Shaping a minibinder against a bacterial SpoVG family protein

We start with a 93-residue minibinder that lays two helices, and the loop between them, against a bacterial SpoVG family protein. Each effect on binding you meet here is a prediction drawn from modelled structures, and none is measured.

Here is the target: MKIQEITISEVQILPVRPRDGLVAFACCLLNSQISLNNIAVHVRPDGMDIRLVFPQTILPNGKKVNTFYPITKDAGEKIRHAIQEKYEELVSKMTEGNKHNR

And here is the starting binder: SGMSDKELEELVRTEINAIMILMSMGKGSPESGHNYMMSKEEYRENLELHYRMLKQMERIAEKKSSKRAKKLLKILRELIRFIEEEMRRQAAQ

A model of the two together, with the target as the first chain:
């Protein structure tokens, strides 16, 4: 059995007003063929890395289930790394002016 | 600031995409991230956030004299008018 690696591309970031660790939403393309949308981006209180929360739907019984999520460590890390790289690039450019005041 | 024309253009392109995503989440959310749904109050707050980001980019573009920066400034002013109209629409609800 051959395990095919994924590629993540076309990452787009929506920064939002920070709330409970949430700092952005992201979308991207899986293998240039499938759009992954509404991925919540959280900053950990103690870390420099982001944590992703994949979208969920609420079943009639009130339980929440993910609509999509990575099921392997490698897939999850590739998605997280691609989003983190784009998020950090955006934040860096957005704060460029503030460096002069500090 | 020390931002290059190319860097400013990339930021403007990113902001266009961000505003499109924001409005999709605020006006209708069939995929609605049932773990997170943007309330009308959150939508209004994030419209304000992105309005302020556009105004910052406008100030940067205004200080530049290149042809590329002048083109970006026109785009920024159109986006600002667009988001101002949406902000007014949300305030009327």
């Amino acid at each position: 059995m051959k395990i095919q690696e994924i590629t993540i591309s076309e990452v787009q970031i929506l920064p939002v007003r920070p709330r409970d660790g949430l700092v952005a939403f992201a979308c991207c393309l899986l293998n240039s063929q499938i759009s992954l949308n509404n991925i919540a981006v959280h900053v950990r209180p103690d870390g420099m890395d982001i944590r992703l929360v994949f979208p969920q739907t609420i079943l009639p019984n009130g339980k929440k289930v993910n609509t999509f999520y990575p099921i392997t460590k490698d897939a999850g890390e590739k998605i997280r790394h691609a989003i983190q790289e784009k998020y950090e690039e955006l934040v860096s450019k957005m704060t460029e002016g503030n460096k002069h005041n500090r | 600031s020390g931002m290059s024309d190319k860097e400013l253009e990339e930021l403007v392109r990113t902001e266009i995409n961000a505003i499109m995503i924001l409005m999709s989440m605020g006006k209708g959310s069939p995929e609605s991230g049932h773990n997170y749904m943007m309330s009308k109050e959150e939508y209004r707050e994030n419209l304000e956030l992105h309005y302020r980001m556009l105004k910052q980019m406008e100030r940067i573009a205004e200080k530049k004299s290149s042809k590329r920066a002048k083109k970006l400034l026109k785009i920024l002013r159109e986006l600002i008018r667009f988001i101002e109209e949406e902000m007014r629409r949300q305030a009327a609800q």

The binder's first helix lies across the target's strands, touching Gln12, Leu14 and Phe25. Its second helix follows the target from Pro15 to Arg19 and also meets Met94 on a target helix, while the connecting loop rests near target Pro55. Each variant is compared with the parent, the best design so far, and every replacement is in the binder.

Binding after H50I is predicted to be much weaker. His50, on the second helix, packs against target Leu14 and Pro15 and hydrogen bonds to the Pro15 backbone. Isoleucine has neither a flat ring nor a polar group to offer, which may be why the variant cannot be placed on the target with confidence.

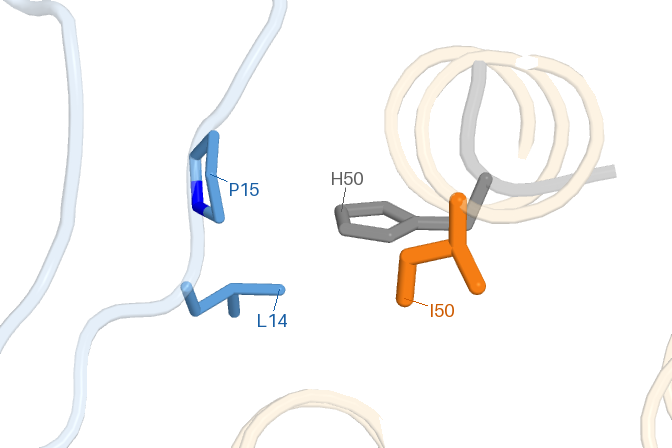
H50I beside target Leu14 and Pro15, with the old side chain in gray, the new one in orange and target residues in blue. Each close-up shows one of several predicted models, with close polar atoms joined by dashes; the text counts only contacts that most of the models share.

For M3T, the predicted verdict on binding is no real change. Met3, in the binder's opening loop, only grazes target Lys93, and threonine only grazes Gly97. Binder Leu11 and Met38 pick up some packing elsewhere, but this fringe position seems to contribute little, and we keep the parent.

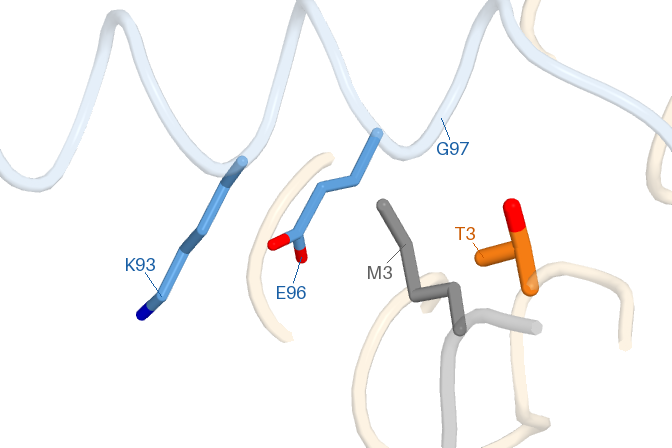
M3T with target Lys93, Glu96 and Gly97.

Introducing M53E lowers the predicted affinity. Met53, on the second helix, lies against target Met94, one greasy side chain on another. With glutamate there, the binding arrangement becomes uncertain. A charge likely sits poorly against a nonpolar partner that cannot make up for the water it must shed.

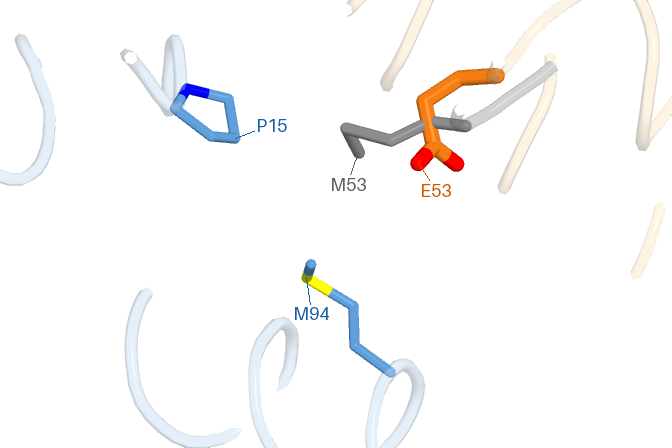
M53E with target Pro15 and Met94.

With L22Y, the binder is expected to bind far less tightly. Leu22, on the first helix, is one of several side chains gathered around target Leu14. The tyrosine variant has no reliable placement, so we can only infer that its large, rigid ring is hard to accommodate.

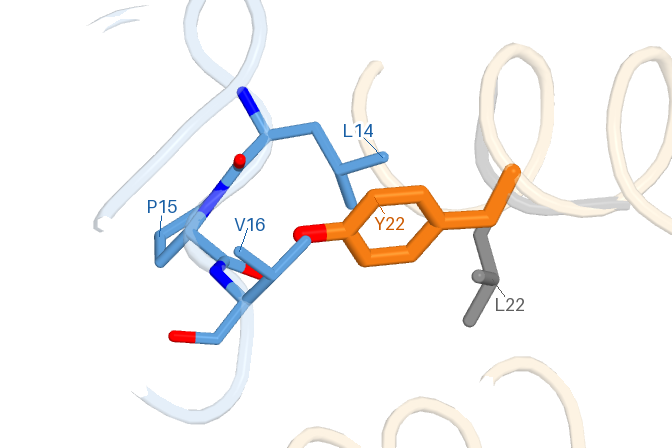
L22Y laid onto the parent's pose, with target Leu14, Pro15 and Val16.

Binding after L22A is also predicted to be much weaker, and again the complex is uncertain. Alanine probably falls short of target Leu14, leaving a gap where leucine packed. Taken with the tyrosine, this suggests a site that needs a nonpolar side chain of closely matched size.

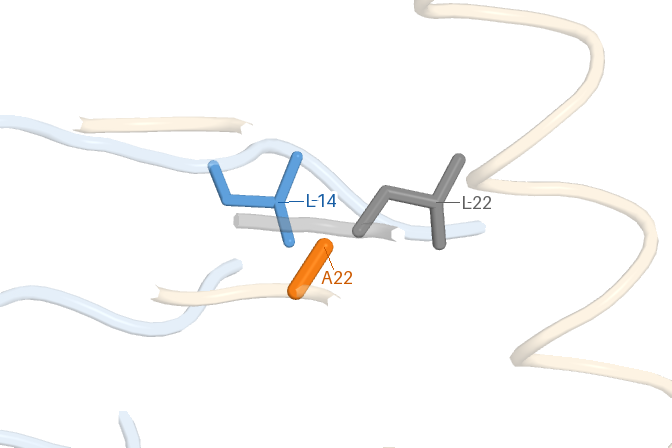
L22A with target Leu14.

The computed verdict for T14Q is a large improvement in binding. Thr14, on the first helix, hardly reaches target Leu90. The longer glutamine packs against it and hydrogen bonds to the backbone of target Ile13. Backbone groups along a strand are natural partners for an amide, and reaching one plausibly explains much of the gain. Elsewhere, binder Leu11 settles against target Lys93, while Glu42 loses its packing on target Arg19. This variant becomes the parent.

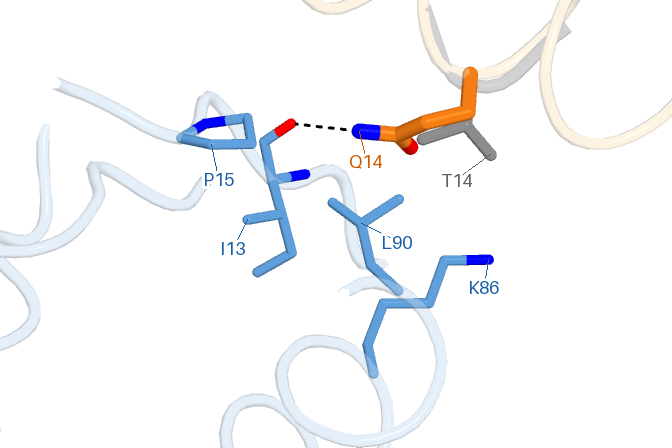
T14Q with target Ile13, Pro15, Lys86 and Leu90.

Introducing N35M leaves the predicted affinity about where it was. In this parent, Asn35 in the connecting loop has no lasting contact with the target. Methionine finds target Ile58, but an extra touch from a loop evidently need not help, and we leave it behind.

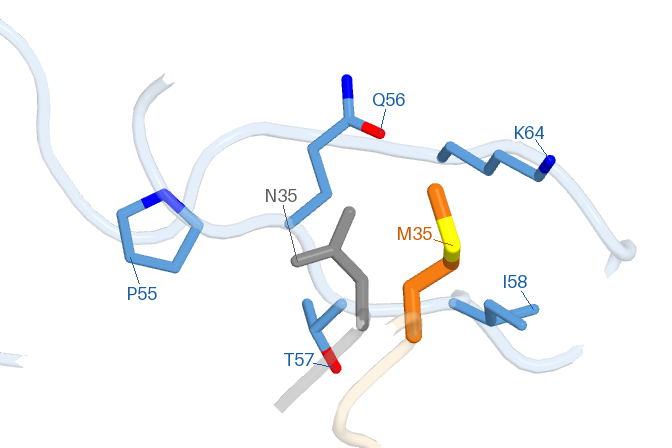
N35M with target Pro55, Gln56, Thr57, Ile58 and Lys64.

With I21M, the binder is expected to bind more tightly. Ile21, on the first helix, packs only on target Leu14. Methionine keeps that contact and extends to Gln12, Ala26 and Cys27, so a long, flexible, nonpolar chain appears to follow the strand surface better than a branched one. Binder Asn17 also gains a hydrogen bond to target Gln12, and Glu42 packs on target Arg19 again. The parent now carries T14Q/I21M.

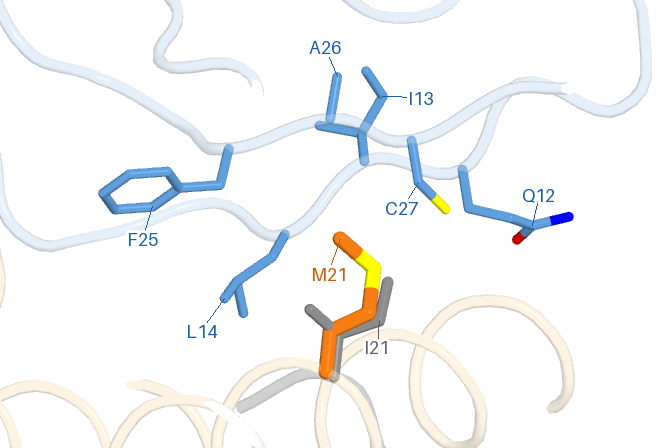
I21M with target Gln12, Ile13, Leu14, Phe25, Ala26 and Cys27.

Binding after L49Y is predicted to be weaker. Leu49, on the second helix, rests on target Val16, and tyrosine spreads across Pro15, Val16 and Arg17. That is a broader footprint, but the binder loses the hydrogen bond from Asn17 to target Gln12 and the packing of Glu42 on target Arg19. The ring may make room for itself at the expense of the surrounding fit.

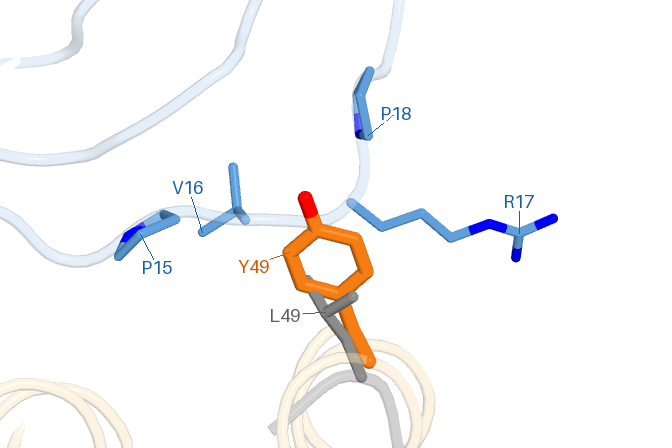
L49Y with target Pro15, Val16, Arg17 and Pro18.

For H50N, the predicted verdict is poorer binding. Asparagine preserves histidine's hydrogen bond to the target's Pro15 backbone but gives up the packing on Leu14 and Pro15. The binder shifts, its Gln14 leaving target Leu90 and its Met21 leaving target Gln12, while its Glu10 comes near the like charge of target Glu89. The hydrogen bond alone seems insufficient to hold the helix in place.

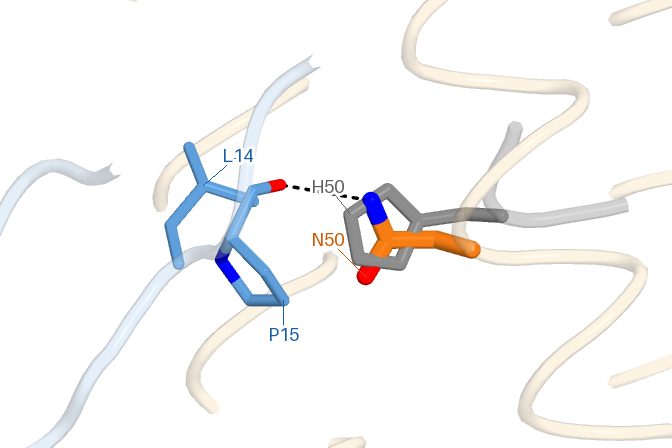
H50N with target Leu14 and Pro15.

Introducing H34S keeps the predicted affinity roughly level. His34, in the connecting loop, leans on target Asn38 and Pro55, whereas the small serine makes no consistent contact. Binder Asn17 also loses its hydrogen bond to target Gln12. These interactions appear dispensable, but with nothing gained the parent stays.

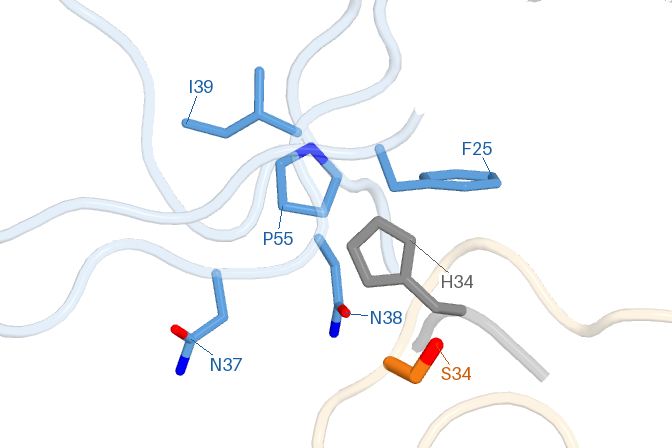
H34S with target Phe25, Asn37, Asn38, Ile39 and Pro55.

With H50F, the binder is expected to bind far less tightly. Phenylalanine offers a ring without histidine's nitrogens, and it keeps neither the backbone hydrogen bond nor any stable contact with the target. New contacts around target Met94, Asn98 and His100 do not compensate. Set beside isoleucine and asparagine, this suggests that the site needs packing and hydrogen bonding together, and that losing the polar group costs more.

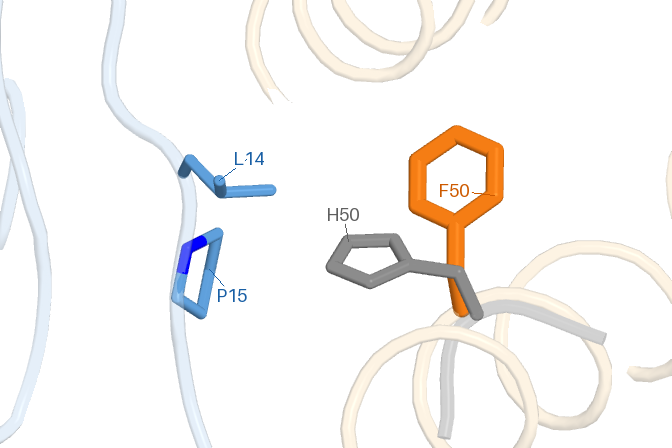
H50F with target Leu14 and Pro15.

Binding after M57L is predicted to be about the same. At this position on the second helix, neither methionine nor leucine holds a contact with the target. Binder Met38 gains packing on target Phe25, but a conservative swap away from the interface gives us no reason to change parents.

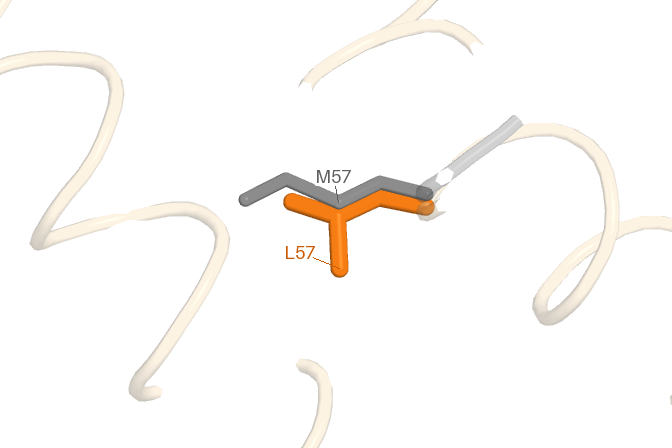
M57L, with no target residue near enough to be drawn.

The computed verdict for M38Y is weaker binding. Met38, in the connecting loop, just brushes target Val16 and Phe25, and tyrosine makes no lasting contact. Binder Glu45 loses its salt bridge to target Arg19, so the ring may disturb the start of the second helix, though these contacts explain the loss only in part.

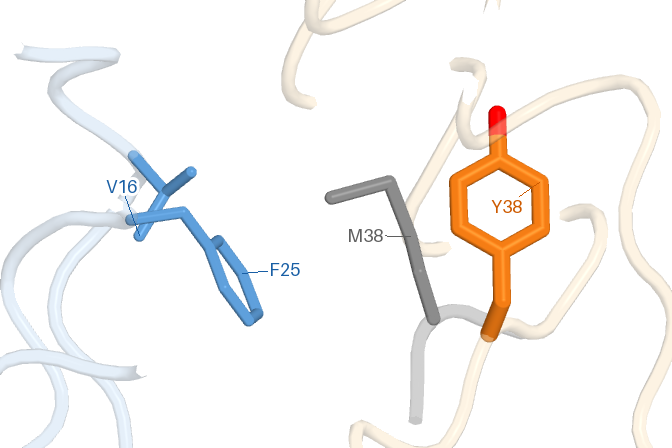
M38Y with target Val16 and Phe25.

Introducing M21Q lowers the predicted affinity. Glutamine is nearly as long as methionine, yet it packs only on target Leu14, giving up Gln12, Ala26 and Cys27. Isoleucine made that same lone contact. This patch seems to ask for both reach and nonpolar character, and of the three only methionine has both.

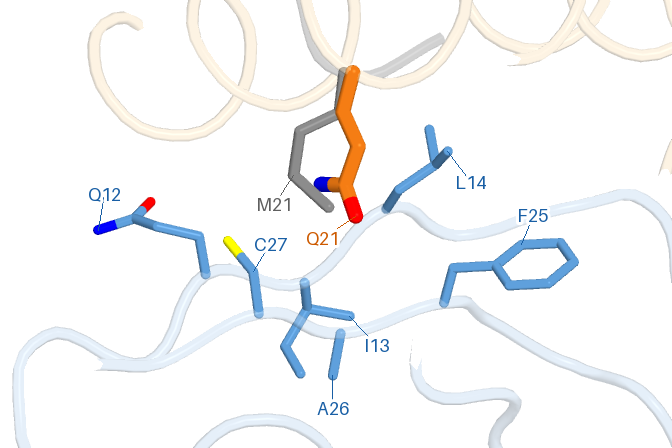
M21Q with target Gln12, Ile13, Leu14, Phe25, Ala26 and Cys27.

With E42Q, the binder is expected to bind about as tightly. Glu42, early in the second helix, packs on target Arg19 and forms a salt bridge with it. Glutamine keeps the packing without the charge, and binder Asn17 again loses its hydrogen bond to target Gln12. Exposed salt bridges often add little, since water competes for both partners, and that may be so here. We keep the parent.

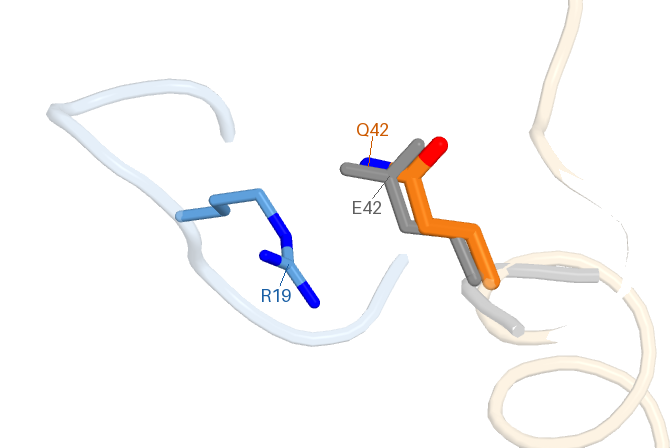
E42Q with target Arg19.

Binding after Q56L is predicted to be essentially unchanged. Gln56, on the second helix, hydrogen bonds to target Asn98. Leucine instead packs on target Asn101, and binder Ile60 meets target Gly97. This looks like an even trade near the target's tail, and it is not carried forward.

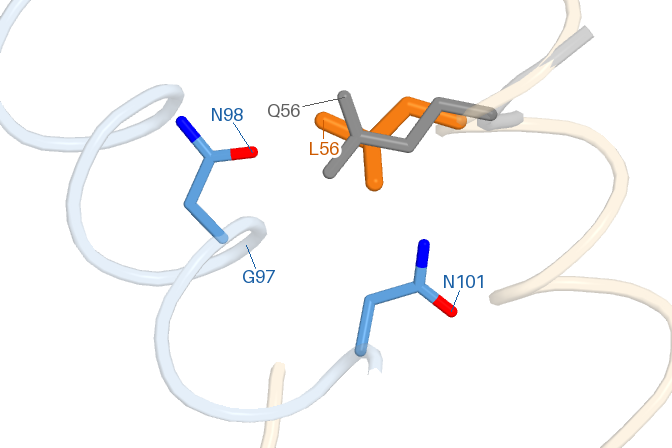
Q56L with target Gly97, Asn98 and Asn101.

For N46F, the predicted verdict is much poorer binding. Asn46, on the second helix, packs on target Val16 and hydrogen bonds to the backbone of Arg17. Phenylalanine is bulkier and cannot make that bond, and the variant finds no convincing position on the target. Either change could be responsible, though the loss of a backbone partner recalls what we saw at binder position 50.

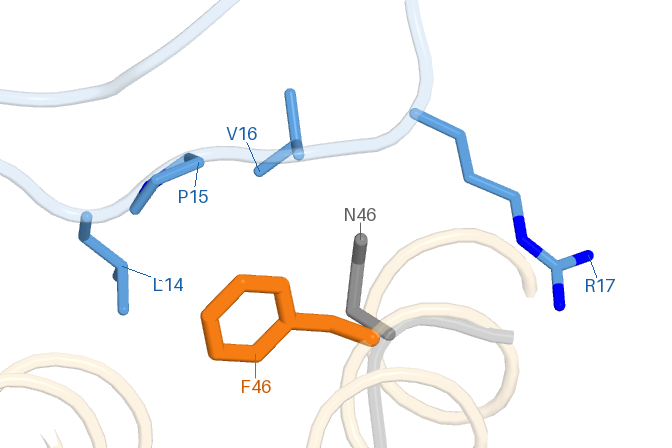
N46F with target Leu14, Pro15, Val16 and Arg17.

The best design overall is therefore T14Q/I21M. It is predicted to bind much more strongly than the starting binder, and its interface is modelled with confidence.

Here is its sequence: SGMSDKELEELVRQEINAIMMLMSMGKGSPESGHNYMMSKEEYRENLELHYRMLKQMERIAEKKSSKRAKKLLKILRELIRFIEEEMRRQAAQ

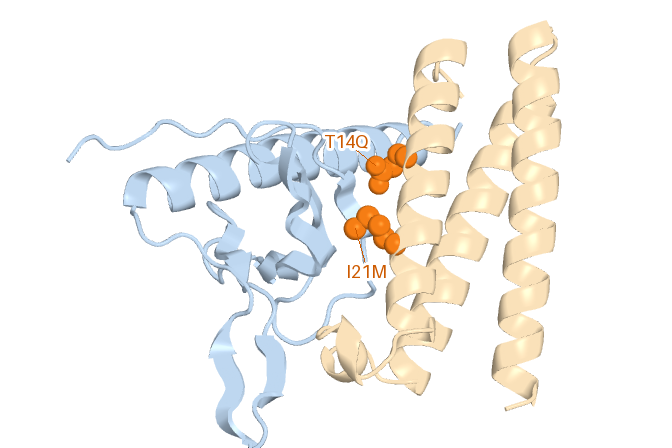
The whole final complex, with the target in pale blue, the binder in pale orange and the side chains that differ from the start as orange spheres.

So what does this target want? The predictions favor a binder that grips the stretch from Ile13 to Arg17 by both backbone and side chains. Binder Gln14, His50 and Asn46 supply hydrogen bonds to the backbone of target Ile13, Pro15 and Arg17, respectively, and each also packs against the target. Around them, the predictions favor well-fitted nonpolar residues: Leu22 on target Leu14, the long Met21 reaching Ala26 and Cys27, Leu49 on Val16, and Met53 on Met94.

They argue against purely nonpolar replacements at binder positions 46 and 50, against giving up the packing of His50, and against a polar group at 21 or a charge at 53. They also disfavor shrinking Leu22, or putting tyrosine at 22, 38 or 49. Binder positions 3, 34, 35, 42, 56 and 57 tolerate the replacements tried, with no clear predicted benefit. The modelled gains come from the first helix, where a longer side chain of suitable chemistry reaches target surface that the shorter one leaves unused.